The target is a short-chain dehydrogenase/reductase (SDR) from Pseudomonadota: MGPGNGRAFAQRFVAGGYQVALCARRQEIVEAEAKALGEAAAGYVVDATDDRSMEDCFRAIEREQGPIDTLIYNAGNAKWGTIDDIAPAELLPGFDVNVAGLVRATQSVLPGMRARGTGNIIVVGAGAALRGRPATLGFAAAKAAQRSAAQSLARQLGPEGIHVALLILDGVIDIETTMARMSDKPKEFFLAAAGIADAAFTLTEQDKQAWTFELDLRPYVENW

The starting design is a 91-residue minibinder: RLVVIIQSSMQVNELGDLYQIIVDVRGEDLAAVVDPDFPLFLKIAQALQKIDELLDDPDYDEEELEELIEEFEELYEQYEEEKEEEEEEKQ

In silico complex, binder last:
């Protein structure tokens, strides 16, 4: 897990009084990120494409840190390329991470959320779900499918007291190293990672009678 | 209260600064960095994706990794040259 949105989410939720479970494929990375956040965070290894890995990860989290109030599904990949680059079979891994992985994680948190009648599931999407571009053929297909799956989840789980929301991130994210290297770009160019994290936290605090499903976040100067 | 955050996996160690920038600029996923207005950026993102996929195999071929790193480094050098030329033309 890199320093991008994941770190910003974790920092914001710690500041908001949450304990954090950081989950990614590489142990050294999640341990370093959890250590940087202090005692409120712990790192776990998960392969979003593996049923058993997901089950084991969530079982360990619940055993060590307790009931899960909020899931942020911020994993995704896809082969990049145009119609001239992409073989048909190369589309399948992107769906596995973006769509099946969301289903796996949701199935893992649901028993506890249902028992309590409350929970938040925040799906991190992309502008590619709304607009396909030539070089993002595979990613756009996967993110559009993820958006559709998020709608199904929201429509079923909302009446059960579980808030499912989709954040559409549409822009270049600001980070410390990028800001330093792109210092000639005006600040207005970037989508603020802290702002994304604030929005995610705000979703968890919404009144049940005024829940957001889909929230587009983009820098105000973004041409979209 | 407890939040679980599931993230994409990333290599953070000894890869170049550009790899880290690509990951961070588009958020969680290398897929967000693909932009048709920057064709060289697509090639860099594809090269990094190949490296990331290779490293997921515990029995990966070290010679193959070295070849992919060389490809990435050549693209990265070309990217830096093009960015410097663009900045000079804007001056």

The binder's first strand slots between two target strands, pairing with the backbone of Gln19 to Cys23 on one side and Asp69 to Ala75 on the other. Its Val3, Val4, Ile5 and Ile6 sit among hydrophobic target side chains. Further out, the binder's fourth strand and first helix gather around target Trp80, and acidic residues on that helix meet target Arg25, Arg26 and Lys79. All structures and binding effects here are computed, not measured.

## Round 1

With Leu2Val, Gln7Ser and Arg26Gly, the binder is likely on par with the baseline, our starting design, in predicted affinity. In the first strand, Val2 loses target Gln19 and Val20 but keeps its backbone pairing, and Ser7 still hydrogen-bonds to target Asn74. Gly26, in a binder loop, only grazes target Phe139. The pose shifts, adding contacts with target Thr177 and Trp80 for no net gain, so the baseline stays.

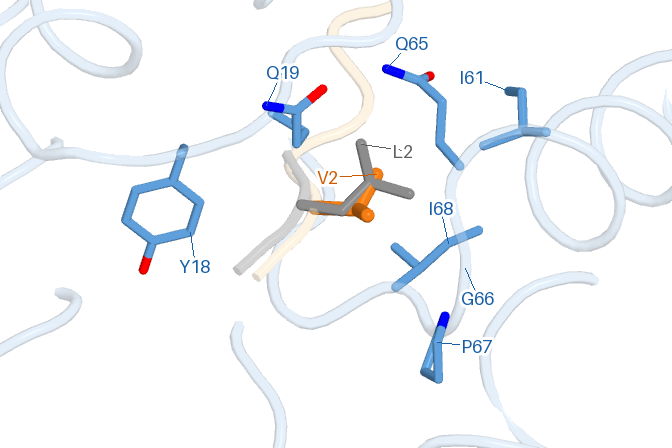
Leu2Val near target Gln19, Gln65 and Ile68, with the old side chain gray, the new one orange and target residues blue. Only one of the repeated predictions is pictured each time, with dashes for its possible hydrogen bonds; the description keeps to bonds found in a majority of the models.

## Round 2

Upon Ile21Glu, Leu30Arg and Leu55Ala, the complex is predicted to form about as readily. Glu21, in the binder's third strand, reaches target Met182, while Arg30 gives up the leucine's contact with target Trp80. Binder Leu15 and Tyr19 now touch that ring, which may compensate, and Leu55 had little contact to lose. None of the changes is kept.

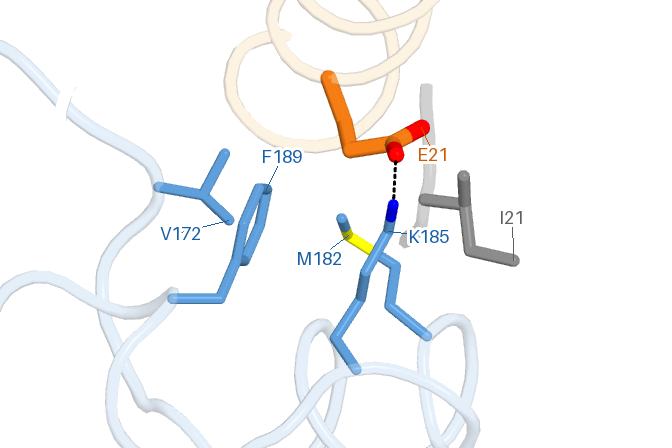
Ile21Glu near target Val172 and Met182, with the old binder laid onto the new pose.

## Round 3

With Gln7Met, Ala31Ser and Pro36Trp, the modelled complex seems just as tightly bound. Binder Met7 trades the hydrogen bond to target Asn74 for contact with Gly6, Leu22 and Ala24. Ser31 lets go of target Trp80 and Phe139, while Trp36 reaches from a binder loop to target Arg133 and Ala135. Gains and losses plausibly cancel, and the baseline stands.

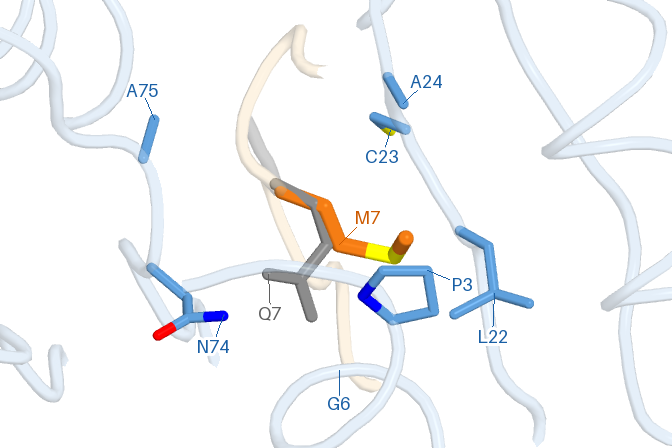
Gln7Met among target Gly6, Leu22, Ala24 and Asn74.

## Round 4

From Gln7Ser and Val25Met, essentially no effect on affinity is expected. The pose shifts, and binder Ser7 loses target Met1 but retains the hydrogen bonds to Cys23 and Asn74. Position 25, in the binder's third strand, has no lasting target contact with either side chain. Both changes are dropped.

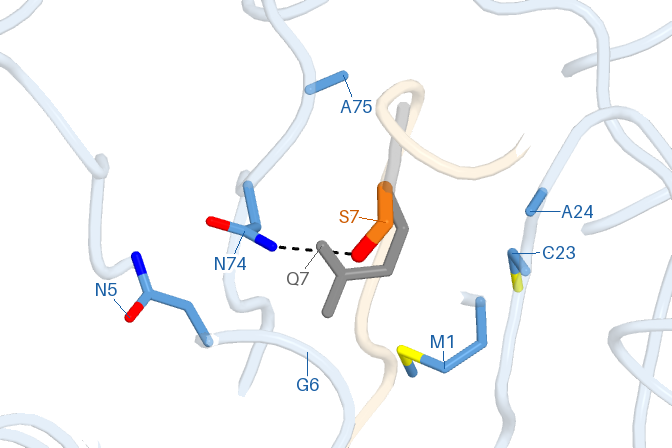
Gln7Ser beside target Met1, Cys23 and Asn74.

## Round 5

What Gln7Gly, Ile21Thr and Asp35Ser do to predicted binding is essentially nothing. In a shifted pose, binder Gly7 bonds to target Cys23 and Asn74 through its backbone alone, suggesting that the side chain here is dispensable. Thr21 merely brushes target Ile173, and binder position 35 stays out of contact. The baseline is unchanged.

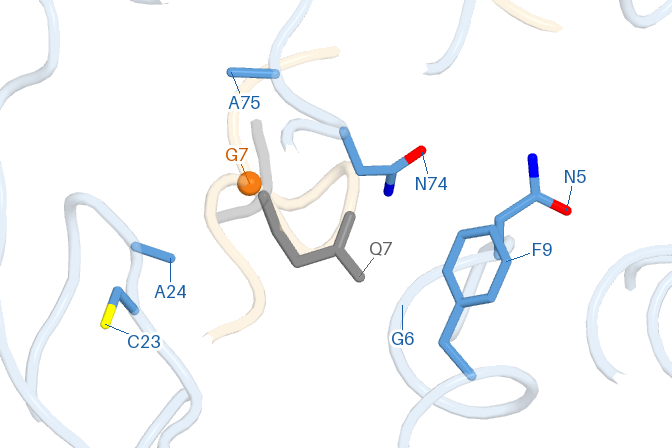
Gln7Gly with target Gly6, Cys23 and Asn74.

## Round 6

Val3Trp with Ile6Val gives a binder predicted to be looser than the baseline. Binder Val3 normally nestles among target Phe13, Tyr18, Val20, Thr70 and Ile72, and Ile6 against Met54, Phe58, Leu71 and Tyr73. The variant cannot be placed reliably, so there are no new contacts to read. Tryptophan may be too bulky for that pocket, though the smaller valine at 6 could also contribute. Neither is kept.

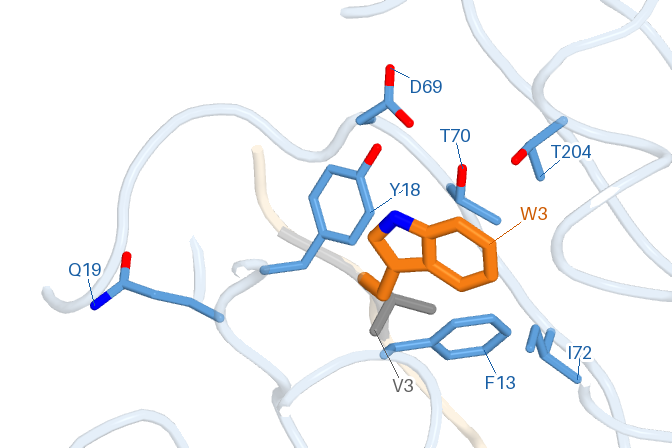
Val3Trp with target Phe13, Tyr18, Thr70 and Ile72.

## Round 7

Upon Gln11Tyr and Gln49Glu, the complex is expected to form as readily as before. Tyr11, in the binder's second strand, loses a hydrogen bond to target Arg26 but lies against it and Ile29. Glu49, on the first helix, gains a salt bridge to target Lys79 and loses the bond to Ala78. The pose shifts, the exchanges appear to balance, and the baseline remains.

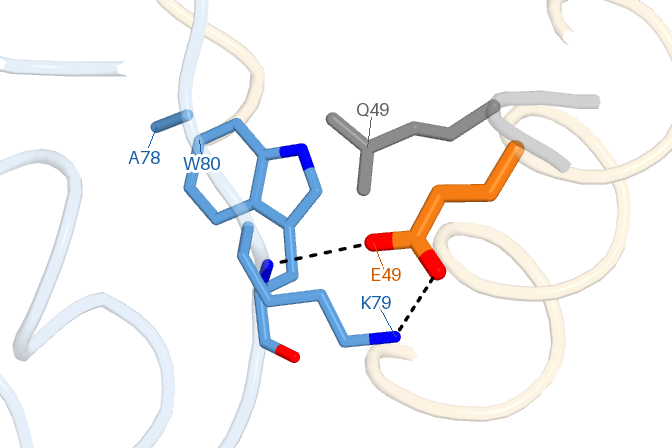
Gln49Glu beside target Ala78, Lys79 and Trp80.

## Round 8

With Ile6Leu, Gln7Glu and Asp29Glu, the computed complex seems no tighter or looser. As the pose shifts, binder Leu6 keeps target Met54, Phe58 and Tyr73 and exchanges Leu71 for Cys23 and Val46, so this pocket apparently accepts another aliphatic residue of the same size. Binder Glu7 still bonds to target Asn74, and Glu29 finds no stable partner. Nothing is carried forward.

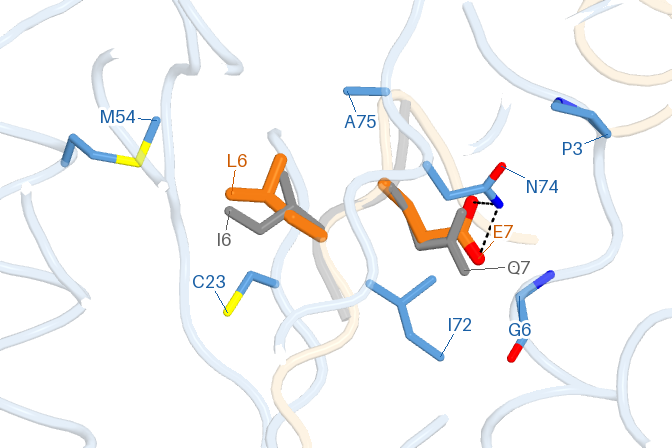
Ile6Leu and Gln7Glu near target Cys23, Met54 and Asn74.

## Round 9

The expected effect of Arg26Leu and Glu28Gln on affinity is negligible. Binder Leu26 just skims target Gly76, and Gln28 leaves target Asn74 for Ile173. New contacts form with target Thr177, Phe139 and Trp80, but the binder's first helix loses polar links to target Ala78, Lys79 and Trp80. The starting design is still the baseline.

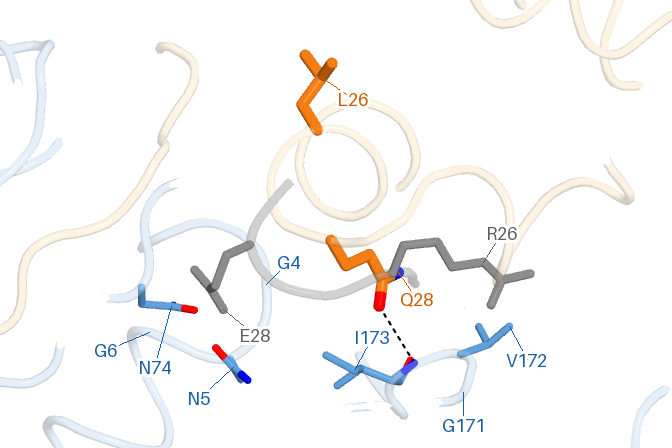
Glu28Gln and Arg26Leu with target Asn5, Asn74 and Ile173.

## Round 10

What Leu2Gln and Ile22Val do to predicted binding is improve it greatly. Binder Gln2 keeps the strand pairing, and its amide adds hydrogen bonds to the backbone of target Gly66 and Pro67, which a leucine side chain cannot make. In the third strand, Val22 meets target Pro3 and Ile175, where isoleucine had no persistent contact.

The pose also shifts, with binder Gln11, Val12 and Asn13 engaging target Asn5, Phe139 and Ile173, respectively. This reseating of the second strand may matter as much as any local contact, but the round cannot separate the two changes. Both enter the baseline.

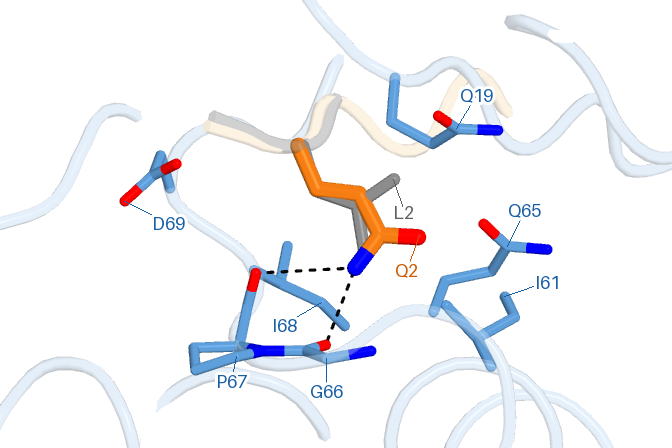
Leu2Gln beside target Gln65, Gly66, Pro67 and Ile68.

## Round 11

Carrying Arg1Lys, Asn13His and Leu15Tyr, the binder is predicted to be tighter than the new baseline. Each residue keeps its predecessor's target partners: Lys1 has Tyr18, Gln19 and Asp69, His13 has Ile173, and Tyr15 has Gly171, Val172, Phe189, Pro219 and Glu222. Elsewhere, binder Gln11 switches from target Asn5 to Asn74, and Pro36 gains target Thr136. The rings may cover the surface better, but the contacts do not clearly explain the gain. All three changes are kept.

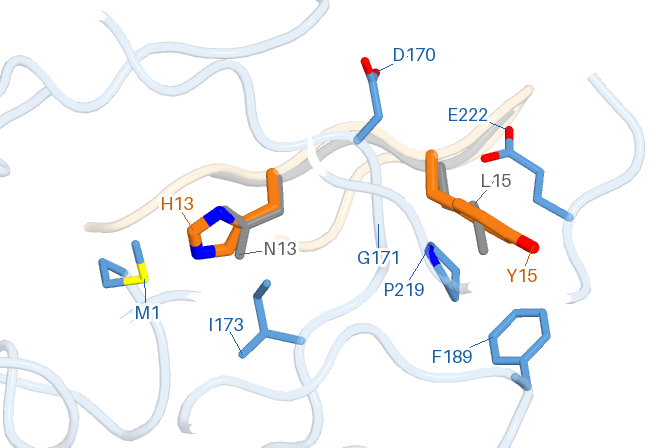
Leu15Tyr and Asn13His near target Ile173, Phe189, Pro219 and Glu222.

## Round 12

Upon Lys1Ile and Glu14Leu, the complex is predicted to form less readily. Binder Ile1 keeps the lysine's contacts, although neighboring Gln2 loses its bonds to target Gly66 and Pro67. In the second strand, Glu14 makes a salt bridge with target Arg131 and a hydrogen bond to the backbone of Ala128, and leucine forfeits both. That loss is a likely cause, even though leucine removes a like charge from beside target Asp170. The pair is discarded.

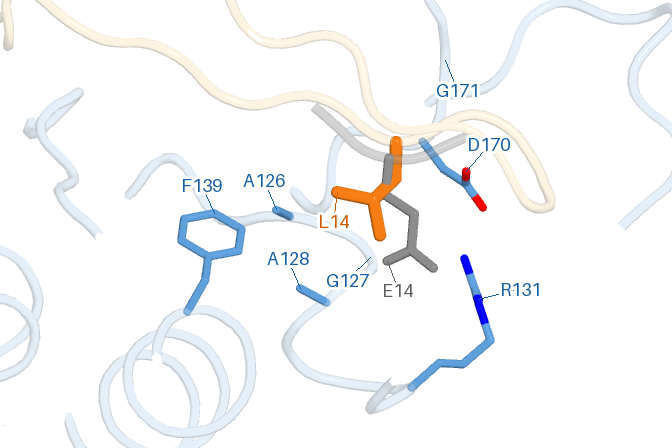
Glu14Leu among target Ala128, Arg131 and Asp170.

## Round 13

With Ile6Ser, Tyr15Val and Tyr76Asp, the modelled complex seems far more loosely bound. Binder Ser6 stays paired in the sheet but abandons target Met54, Phe58 and Leu71, leaving a small polar group in a greasy pocket. Val15 no longer reaches target Phe189 or Pro219. On the binder's second helix, Asp76 forms a salt bridge with target Arg181 as Glu73 loses its own. I suspect the underfilled pocket most, though no variant isolates it. The baseline holds.

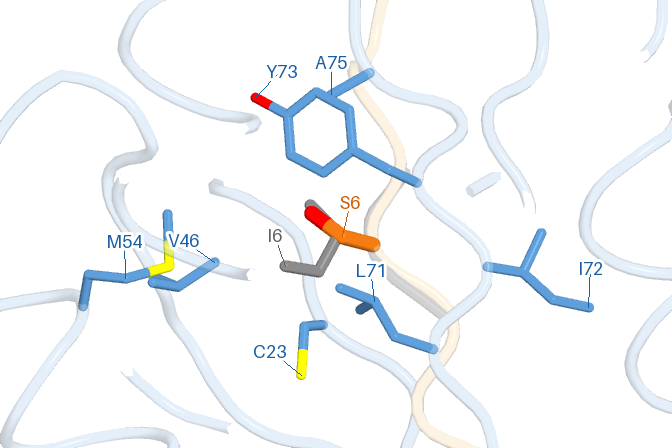
Ile6Ser with target Met54, Leu71 and Tyr73.

## Round 14

The expected effect of Tyr15Leu, Glu53Gln and Asp56Glu on affinity is detrimental. Binder Leu15 loses target Pro219. On the first helix, neutral Gln53 gives up the salt bridge to target Lys79, and Glu56 holds target Arg25 but not Arg26. Weaker charge pairing could be responsible, as could undoing part of round 11. The Lys79 bridge alone is a doubtful explanation, since it vanishes without net cost in rounds 2 and 9. These changes are dropped.

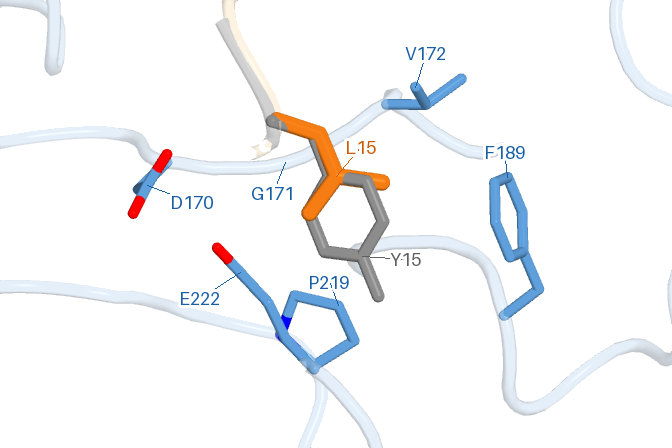
Tyr15Leu beside target Val172, Phe189 and Pro219.

## Round 15

His13Asp and Tyr15Asp do essentially nothing to predicted binding. Binder Asp13 still rests on target Ile173, but Asp15 loses Val172, Phe189 and Pro219 and sits near the like charge of target Glu222. Binder Glu14 gains a bond to the backbone of target Gly127, which hardly accounts for such tolerance. The baseline stays, and the result cautions against blaming rounds 13 and 14 simply on the missing tyrosine.

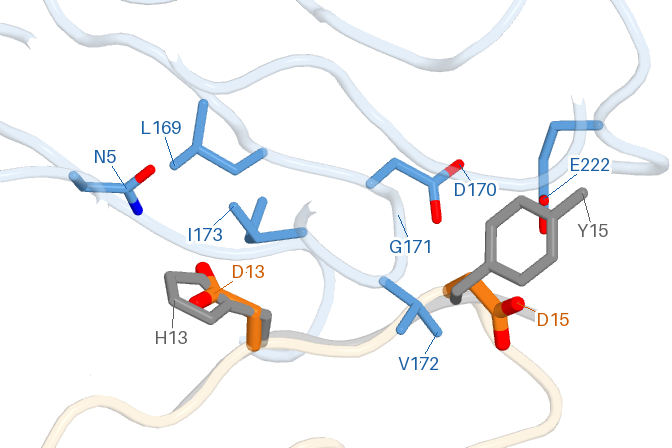
Tyr15Asp and His13Asp near target Gly171, Ile173 and Glu222.

## Round 16

Phe41Ile with Gln46Ile gives a binder that is likely looser than the baseline, as modelled. On the first helix, Phe41 spans target Trp80, Ala135 and Thr136, whereas isoleucine reaches only Trp80. Nearby, binder Asp35 and Pro36 lose their respective holds on target Arg133 and Thr136. Ile46 cannot make the glutamine's bond to the Trp80 backbone, but that bond also disappears in the neutral rounds 7 and 9, which points toward the lost phenyl ring. Neither change is kept.

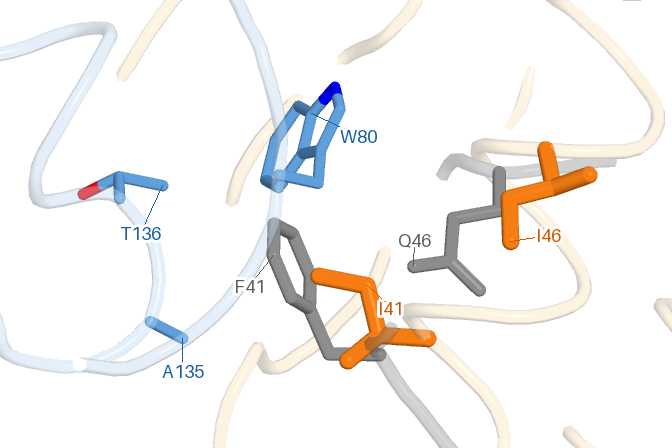
Phe41Ile and Gln46Ile with target Trp80, Ala135 and Thr136.

## Round 17

Upon Lys1Arg and Gln2Leu, which restore the starting residues, the complex is predicted to form about as readily. Binder Arg1 adds a salt bridge to target Glu205, and Leu2 swaps the bonds to target Gly66 and Pro67 for nonpolar contact with Val20 and Pro67. Gln2 therefore looks dispensable here. That hints that Ile22Val drives the gain in round 10, although Arg1 could be masking a loss. The baseline is retained.

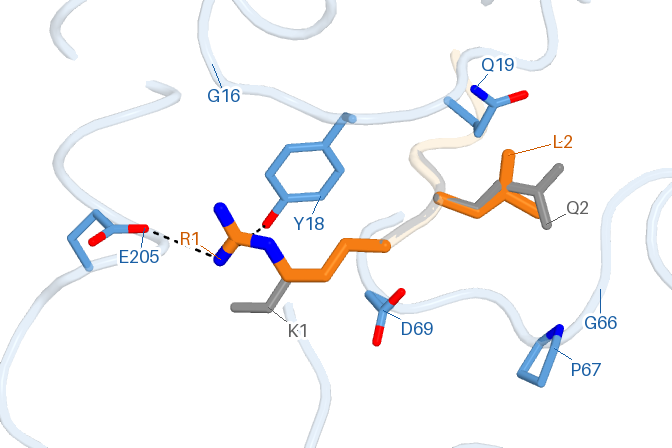
Gln2Leu and Lys1Arg near target Gly66, Pro67 and Glu205.

## Round 18

With His13Tyr and Glu73Asp, the computed complex seems just as tightly bound. Binder Tyr13 keeps target Ile173, extends to Gly4, Asn5 and Leu169, and hydrogen-bonds to the Asn5 backbone. The shorter Asp73, on the second helix, loses the salt bridge to target Arg181. These effects may offset each other, and neither change is adopted.

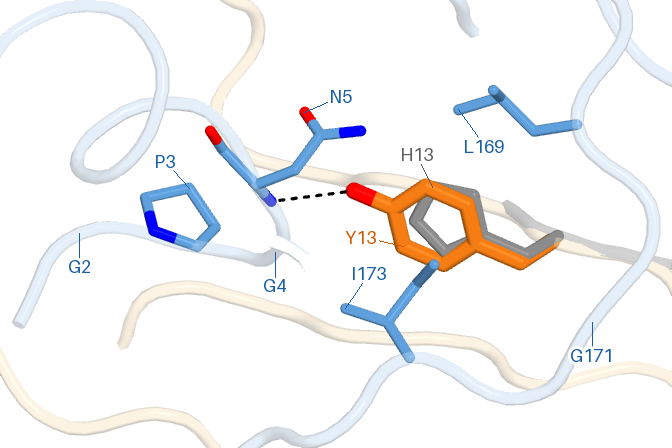
His13Tyr among target Gly4, Asn5, Leu169 and Ile173.

## The resulting design

The best design comes from round 11. It carries Arg1Lys, Leu2Gln, Asn13His, Leu15Tyr and Ile22Val, has a confidently modelled interface, and is predicted to bind far better than the start.

Its sequence is: KQVVIIQSSMQVHEYGDLYQIVVDVRGEDLAAVVDPDFPLFLKIAQALQKIDELLDDPDYDEEELEELIEEFEELYEQYEEEKEEEEEEKQ

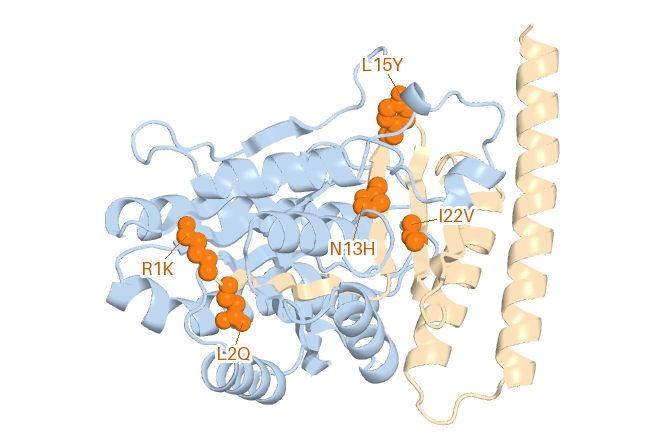
The whole final complex, with the target pale blue, the binder pale orange and side chains that differ from the start as orange spheres.

The predictions favor a binder whose first strand completes the target's sheet, with aliphatic side chains at positions 3 to 6: valine at 3, and isoleucine or leucine at 6. Positions 1, 2 and 7 are more forgiving. They also favor the pose seen with Val22 against target Ile175, in which the binder's second strand lies along target Gly171 to Ile173 and Glu14 pairs with target Arg131. Histidine at 13 and tyrosine at 15 suit that surface, though neither appears essential. On the first helix, the preference seems to be for an aromatic residue at 41 beside target Trp80, and acidic residues at 52, 53 and 56 facing target Arg25, Arg26 and Lys79.

Because the changes come in groups, what to avoid remains an inference: great bulk at binder position 3, a small or polar residue at 6, a hydrophobic replacement for Glu14, a smaller side chain at 41, and weakened charge pairing along the first helix.